Q: The target is the sugar 3,4-ketoisomerase QdtA cupin domain-containing protein from the Patescibacteria group.

Target sequence: MLEKFYYKNTLIAIRITRFSKGSVPHTEPQEPLGLLTLGHPKGSYLKAHIHRPKKRITNQRLQECFVVKKGKVRVDLYGPDKKFFKYLYLKQGQALLTVNGGHGFHILEDCEIFEVKNGPYIEDKDFIEVSEHKT

Starting minibinder: MTLEEALLIIFKQMAKELGVKLTDKEYNGFLEEMKGYGVTDAEIIIDNFKEYLEYKKEEQAAQ

Predicted structure:
Amino acid sequence: MLEKFYYKNTLIAIRITRFSKGSVPHTEPQEPLGLLTLGHPKGSYLKAHIHRPKKRITNQRLQECFVVKKGKVRVDLYGPDKKFFKYLYLKQGQALLTVNGGHGFHILEDCEIFEVKNGPYIEDKDFIEVSEHKT
Amino acid sequence: MTLEEALLIIFKQMAKELGVKLTDKEYNGFLEEMKGYGVTDAEIIIDNFKEYLEYKKEEQAAQ
Repeated sequence: MLEKFYYKNTLIAIRITRFSKGSVPHTEPQEPLGLLTLGHPKGSYLKAHIHRPKKRITNQRLQECFVVKKGKVRVDLYGPDKKFFKYLYLKQGQALLTVNGGHGFHILEDCEIFEVKNGPYIEDKDFIEVSEHKT
Repeated sequence: MTLEEALLIIFKQMAKELGVKLTDKEYNGFLEEMKGYGVTDAEIIIDNFKEYLEYKKEEQAAQ
């Protein structure tokens, strides 16, 4: 299952909790970080290929994909104006692509997460004040 | 009736419909967390409570 999270009509994040059959793109072709899911049965062959070198325009926004290998996390989502609007949970086998706004992670169980992001690395964090939690 | 009181009524109905049991501490803890983020929009609060309920439902099913 794929879920999109918007803040005032701006797409902020995409959560993937289950795979559909086939090779399914989940991002617009223009996004600097393309996300697809590949769900294919045993015996499938996905043809070998290379990708020809092409000049590609990298957007200014950093985009990140988080894939939970182990554990549970809660992700707080913020709009580009630094206002909280949504939190969501991720567990083993689930992924979150962040395309805009901000995010913060609460580690609910010891976790191991793959994080993939478009490059190059630039020191660009703009921190958001976090309120005390009372759950 | 205050907004907080109306929200708690809605939360309890949502939990009942989903078959999730929460304590008063859990209901009020969620609401206090939303206040801590500065969230005042009821639609946003209710949407986040839906996510919280699904998490609690899964947590209770795992026990």

A: Every structure and binding effect here is a computer prediction, not a measurement.

Q: The first candidate is Glu51Met, in the binder's third helix. Glu51 forms a salt bridge with target Arg15, rests against Tyr87, Leu88 and Tyr89, and hydrogen bonds to the Tyr89 backbone. What happens?

A: Predicted affinity decreases sharply, so the starting sequence remains the working design. Methionine lies against target Lys86 and Leu88 but makes neither polar contact, which probably accounts for much of the loss. Binder Asp47 also loses its backbone hydrogen bond to target Lys86.

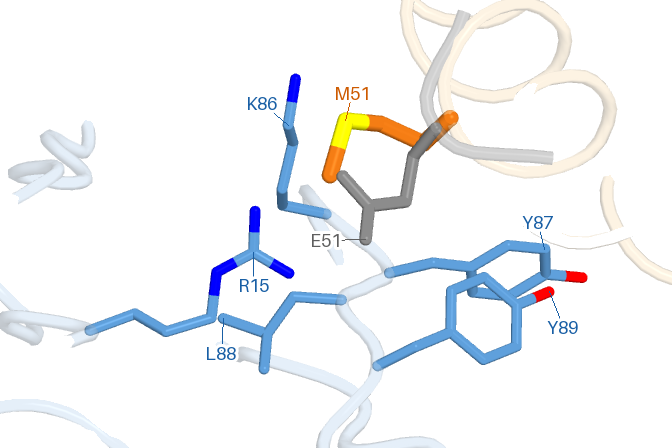
Glu51Met, with the old side chain gray, the new one orange, and target Arg15, Lys86, Tyr87, Leu88 and Tyr89 blue. In every panel, a dashed line is a polar contact in that particular model; only those that persist from model to model count as bonds in the text.

Q: Farther along that helix, Glu58 forms a salt bridge with target Lys91. What does Glu58Asp do?

A: Predicted binding is about the same, and the mutation is not kept. Aspartate still pairs with Lys91, suggesting that this contact tolerates a shorter side chain.

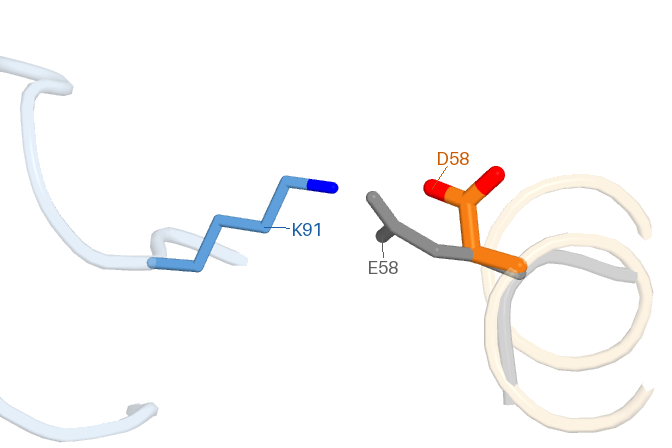
Glu58Asp beside target Lys91.

Q: In the binder's second helix, Met34 sits against target Phe84 and Tyr87. How does Met34Gln fare?

A: It is expected to be a weaker binder and is set aside. Glutamine hydrogen bonds to Tyr87 but gives up the packing against both rings. This aromatic patch seems better served by a nonpolar side chain at this position.

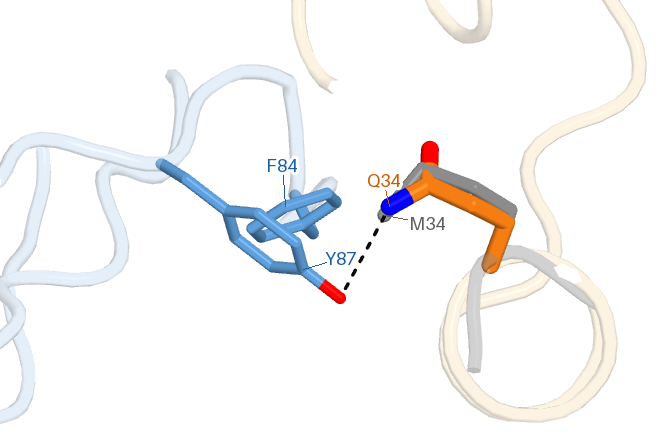
Met34Gln with target Phe84 and Tyr87.

Q: Asp47, in the third helix, holds target Lys86 through a salt bridge and a hydrogen bond from its own backbone. What about Asp47Leu?

A: That is predicted to impair binding. Leucine only grazes Lys86, and both polar contacts disappear. Binder Glu51 picks up a salt bridge to that lysine, but apparently cannot make up the difference.

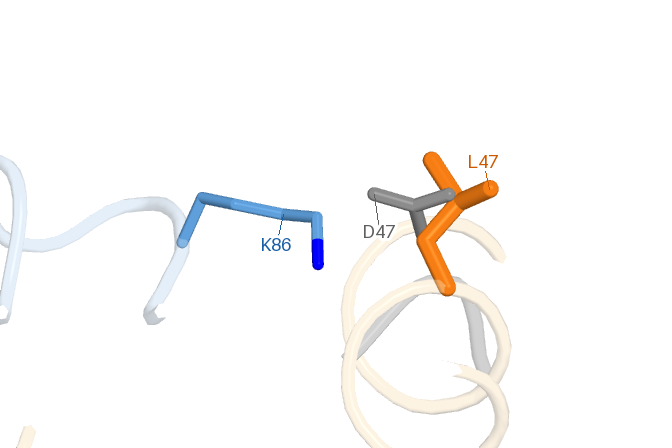
Asp47Leu next to target Lys86.

Q: Back at Glu51, with its links to target Arg15 and the Tyr89 backbone, what does Glu51Ile give?

A: This candidate is predicted to bind worse, so glutamate stays. Isoleucine contacts target Lys86, Tyr87 and Tyr89, but like methionine it has no charged group to take over the polar links, which is the likely cost.

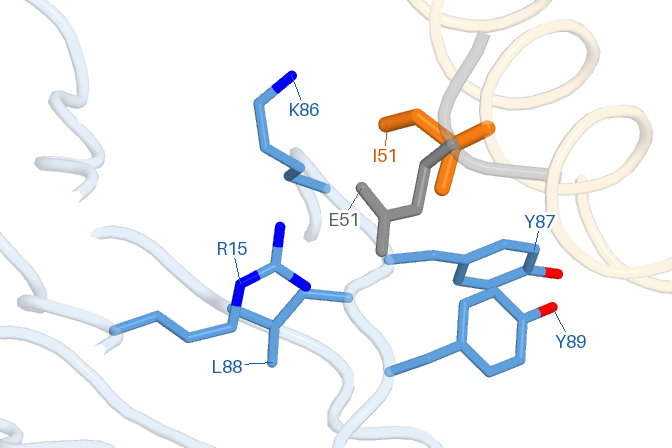
Glu51Ile among target Arg15, Lys86, Tyr87, Leu88 and Tyr89.

Q: Glu58Gln removes the charge from the binder residue paired with target Lys91. How does that turn out?

A: Predicted affinity increases, and this becomes the working design. Glutamine hydrogen bonds to Lys91, while neighboring binder Glu59 gains a salt bridge with target Lys72. The benefit may come from engaging both lysines, so part of it could lie outside the mutated residue.

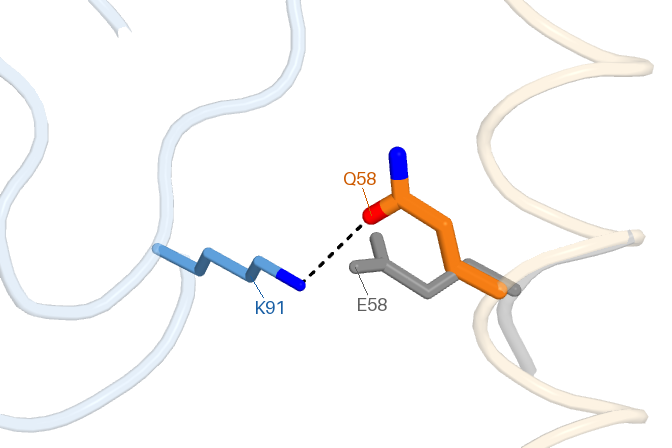
Glu58Gln beside target Lys91.

Q: Glu32, in the second helix, has no persistent contact with the target. Does reversing its charge with Glu32Lys matter?

A: Predicted affinity is essentially unchanged, and the mutation is left out. Lysine finds no lasting partner either, which probably explains the indifference to charge.

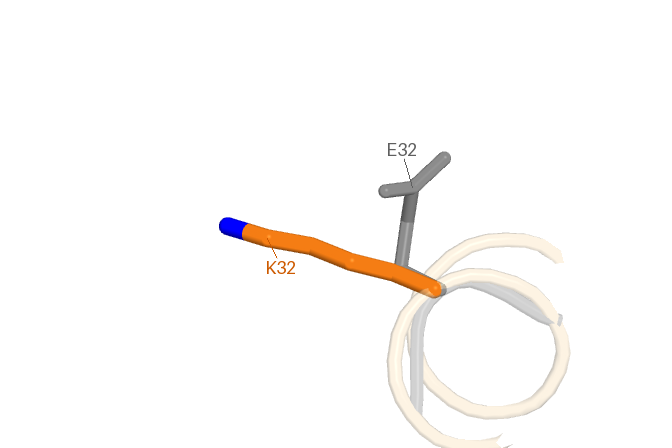
Glu32Lys, with no target residue near enough to show.

Q: Asn28, on the same helix, also lacks a stable target contact. What about Asn28His?

A: It is expected to bind about as well as the working design, which keeps asparagine. The histidine ring adds no regular contact with the target.

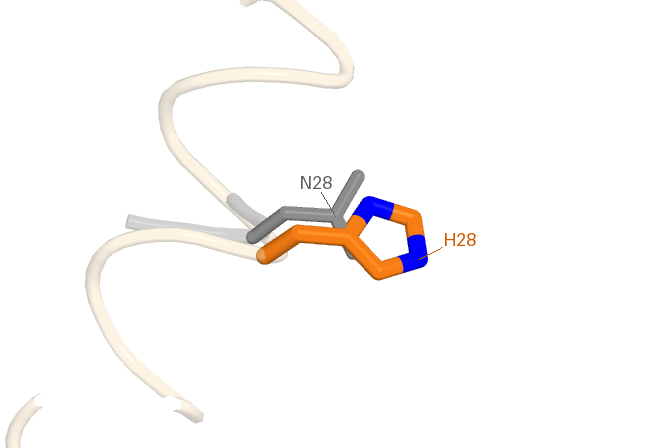
Asn28His, with no target residue within drawing range.

Q: Lys12Arg changes a residue in the binder's first helix that has no settled partner on the target. What is the effect?

A: There is no appreciable change in predicted binding, so Lys12 stays. Arginine preserves the positive charge and likewise remains unengaged.

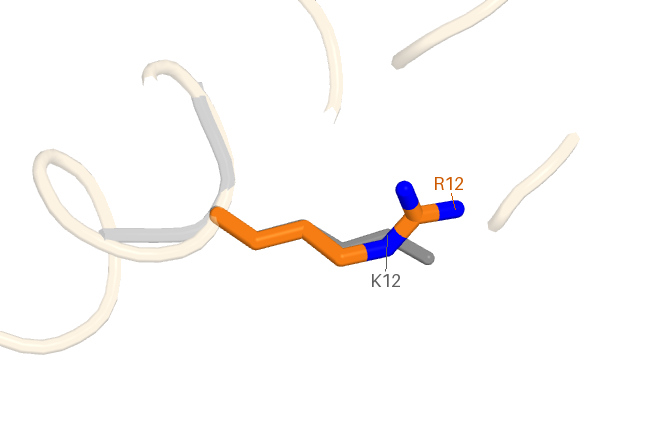
Lys12Arg, with the target too distant to appear.

Q: Next door, binder Gln13 makes no sustained target contact. How does Gln13Lys do?

A: It is predicted to be neutral and is not carried forward. The lysine forms no stable interaction with the target, so its added charge presumably has little to act on.

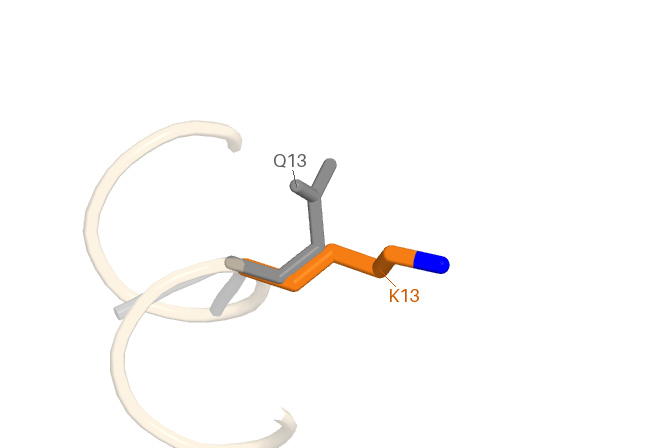
Gln13Lys, with no target residue close enough to include.

Q: Phe30, in the second helix, leans on target Tyr87. What happens with Phe30Met?

A: Predicted affinity stays roughly level, and phenylalanine is retained. Methionine hardly reaches Tyr87, but binder Asn48 now touches that tyrosine and binder Glu51 pairs with target Lys86. Meanwhile, binder Tyr37 and Tyr55 lose packing against target Asp76 and Leu108, respectively. These shifts may cancel out.

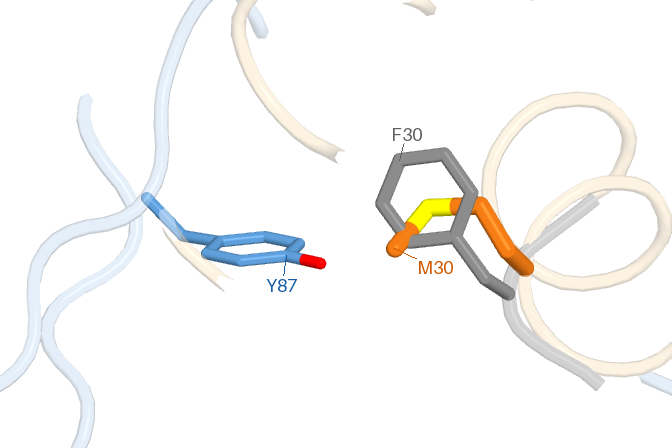
Phe30Met near target Tyr87.

Q: Asn48, in the third helix, fits against target Phe84 and Lys86 and hydrogen bonds to the backbone of Phe85 and Tyr87. What does Asn48Phe do?

A: It is expected to hurt badly and is dropped. No reliable bound arrangement emerges, so its contacts cannot be described. Plausibly, a bulky ring with no hydrogen bonding groups is a poor replacement for a small amide against the target's strand.

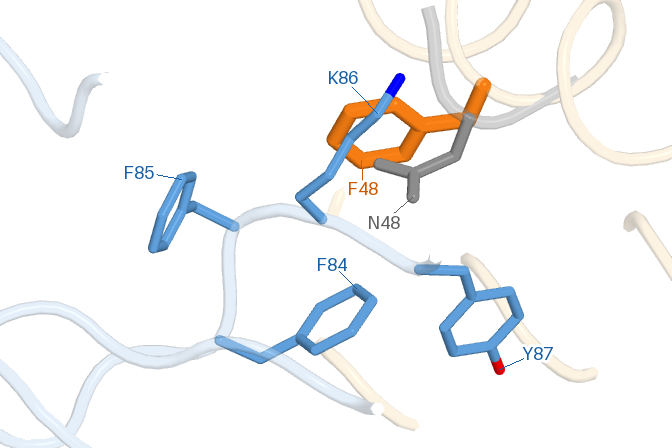
Asn48Phe with target Phe84, Phe85, Lys86 and Tyr87.

Q: Near the end of the third helix, Glu59 now has its salt bridge to target Lys72. What about Glu59Lys?

A: The candidate is expected to be a weaker binder, so Glu59 remains. The new lysine has no lasting target contact. Two positive side chains cannot form a salt bridge, and losing that pairing is the likely cause.

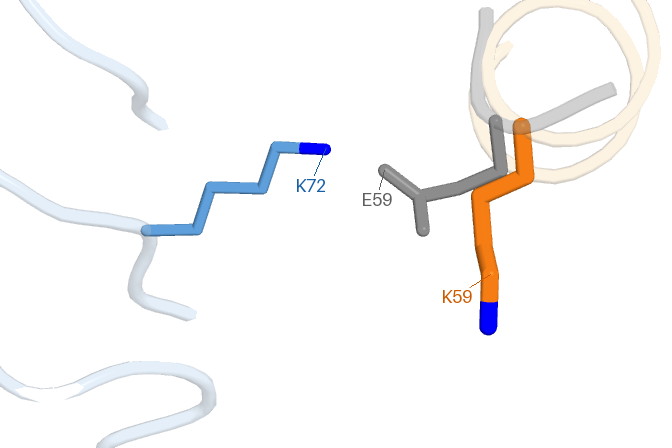
Glu59Lys with target Lys72.

Q: Phe30His puts a different ring where binder Phe30 meets target Tyr87. How does it fare?

A: It is predicted to improve binding and joins Glu58Gln in the working design. Histidine keeps the packing against Tyr87 and adds a hydrogen bond to it. Binder Asn48 and Tyr52 also settle against that tyrosine, and Asn48 gains a backbone hydrogen bond to it, though binder Tyr37 loses contact with target Val130. A compact polar ring probably suits both the tyrosine's ring and its hydroxyl in a way that phenylalanine and methionine do not.

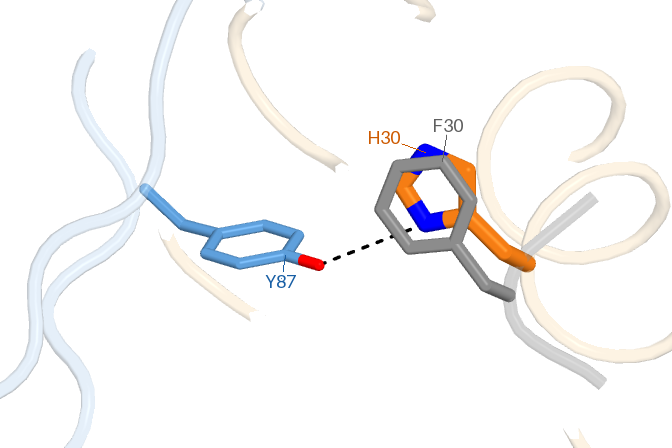
Phe30His near target Tyr87.

Q: Tyr37, in the second helix, hydrogen bonds to target Arg74 and Asp76 and lies against Asp76 and Phe84. What does Tyr37His give?

A: Predicted affinity decreases greatly, and tyrosine stays. Histidine retains the Asp76 and Phe84 contacts but not the bond to Arg74, perhaps because it is too short. Binder Glu33 also ends up near the similarly charged target Asp76, and binder Asn48 loses its new backbone bond to target Tyr87; both may add to the penalty.

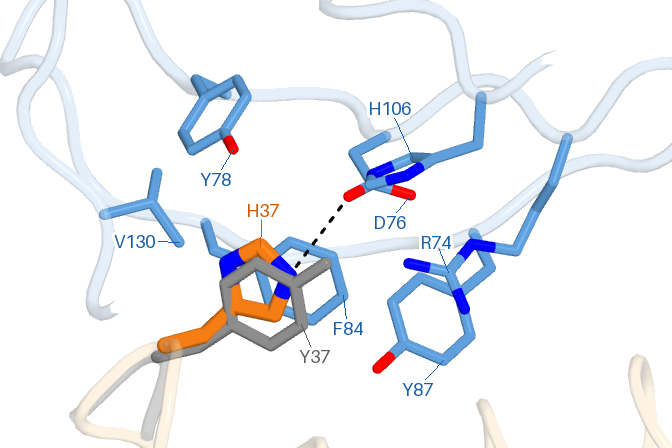
Tyr37His amid target residues including Arg74, Asp76 and Phe84.

Q: Asn48Gln lengthens the binder amide that bonds to the backbone of target Phe85 and Tyr87. What follows?

A: It is predicted to bind much worse and is not adopted. Glutamine keeps the bond to the Tyr87 backbone but loses the one to Phe85, along with packing against target Phe84. Binder His30 and Ile44 also lose their hold on target Tyr87 and Phe85, respectively. Together with Asn48Phe, this suggests that the site needs asparagine's short length as well as its amide.

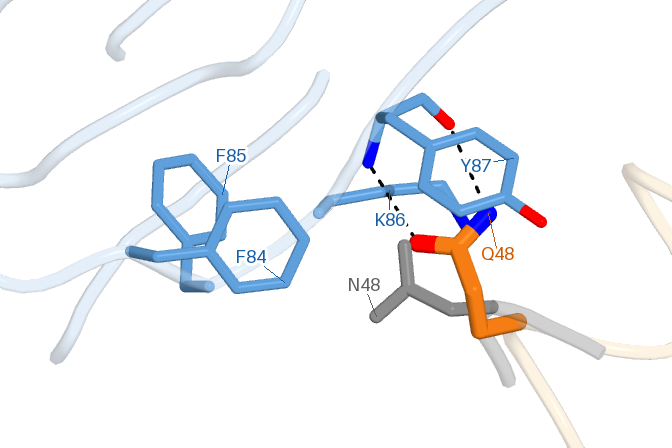
Asn48Gln with target Phe84, Phe85, Lys86 and Tyr87.

Q: Ile44, early in the third helix, rests on target Phe85. How about Ile44Phe?

A: That is expected to hurt substantially, so isoleucine is kept. Phenylalanine still touches Phe85, and binder Tyr37 regains contact with target Val130. The contacts do not explain this loss.

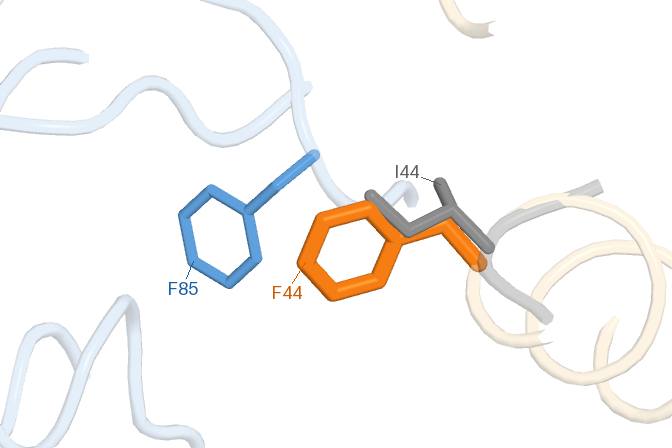
Ile44Phe beside target Phe85.

Q: Tyr37Val replaces the binder tyrosine that spans target Arg74, Asp76 and Phe84. What is the result?

A: This is expected to be a far weaker binder and is discarded. Valine contacts only Phe84, and binder Asn48 again loses its backbone bond to target Tyr87. As with histidine, the likely problem is that a shorter residue cannot bond to both Arg74 and Asp76.

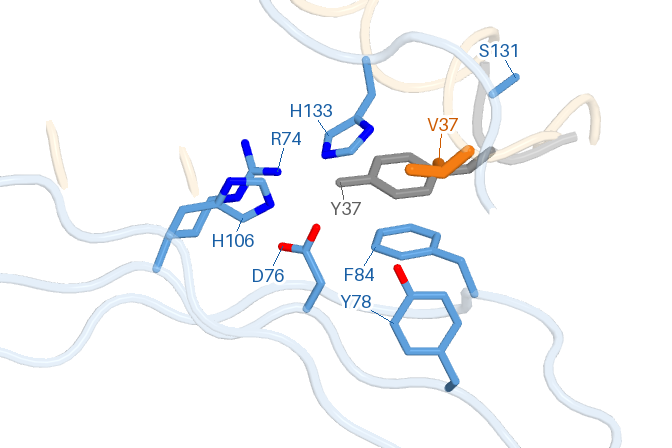
Tyr37Val amid target residues including Arg74, Asp76 and Phe84.

Q: With His30 and Gln58 in the binder, Glu51 still engages target Arg15 and the stretch from Tyr87 to Tyr89. What does Glu51Met do in this setting?

A: It is predicted to impair binding severely, leaving the working design as it is. Methionine nestles against target Phe5, Tyr87, Leu88 and Tyr89, but the salt bridge and the bond to the Tyr89 backbone are gone. Binder Asp47 and Gln58 also lose hydrogen bonds to target Lys86 and Lys91. Even broad nonpolar contact seems unable to replace this carboxylate.

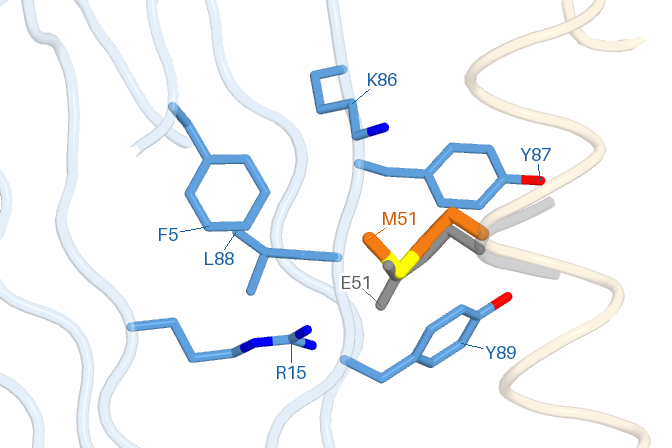
Glu51Met among target Phe5, Arg15, Lys86, Tyr87, Leu88 and Tyr89.

Q: Which design comes out best overall?

A: The one carrying Phe30His + Glu58Gln, which is predicted to bind far better than the start and has a confidently modelled interface.

Its sequence: MTLEEALLIIFKQMAKELGVKLTDKEYNGHLEEMKGYGVTDAEIIIDNFKEYLEYKKQEQAAQ

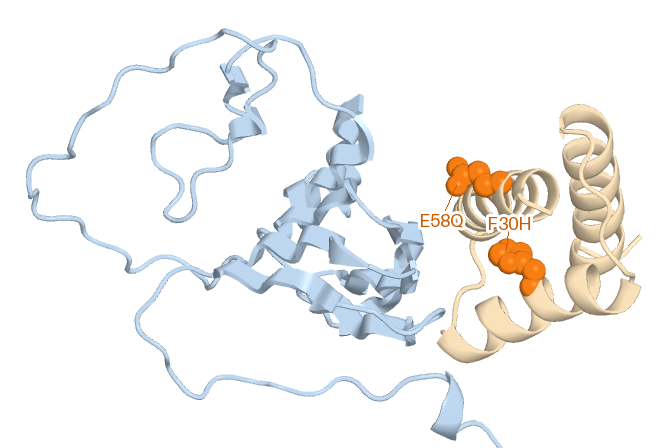
The whole final complex, with the target pale blue, the binder pale orange, and the Phe30His + Glu58Gln side chains as orange spheres.

Q: What does this target want from a binder?

A: The predictions favor precise polar contacts along the target strand from Phe84 to Tyr89. That means asparagine at binder position 48 to bond with its backbone, aspartate at 47 for target Lys86, and glutamate at 51 for target Arg15 and the Tyr89 backbone. Beside them, tyrosine at 37 reaches target Arg74 and Asp76 while covering Phe84.

For the target's aromatic side chains, they favor methionine at binder position 34, isoleucine at 44, and histidine at 30, which both touches and hydrogen bonds to target Tyr87. Toward the end of the third helix, they favor neutral glutamine at 58 for target Lys91 and glutamate at 59 for target Lys72.

They argue against nonpolar replacements at binder positions 47 and 51, larger residues at 44 and 48, shorter ones at 37, a polar amide at 34 and a positive charge at 59. The mutations at 12, 13, 28 and 32, which lack stable target contacts, make little predicted difference.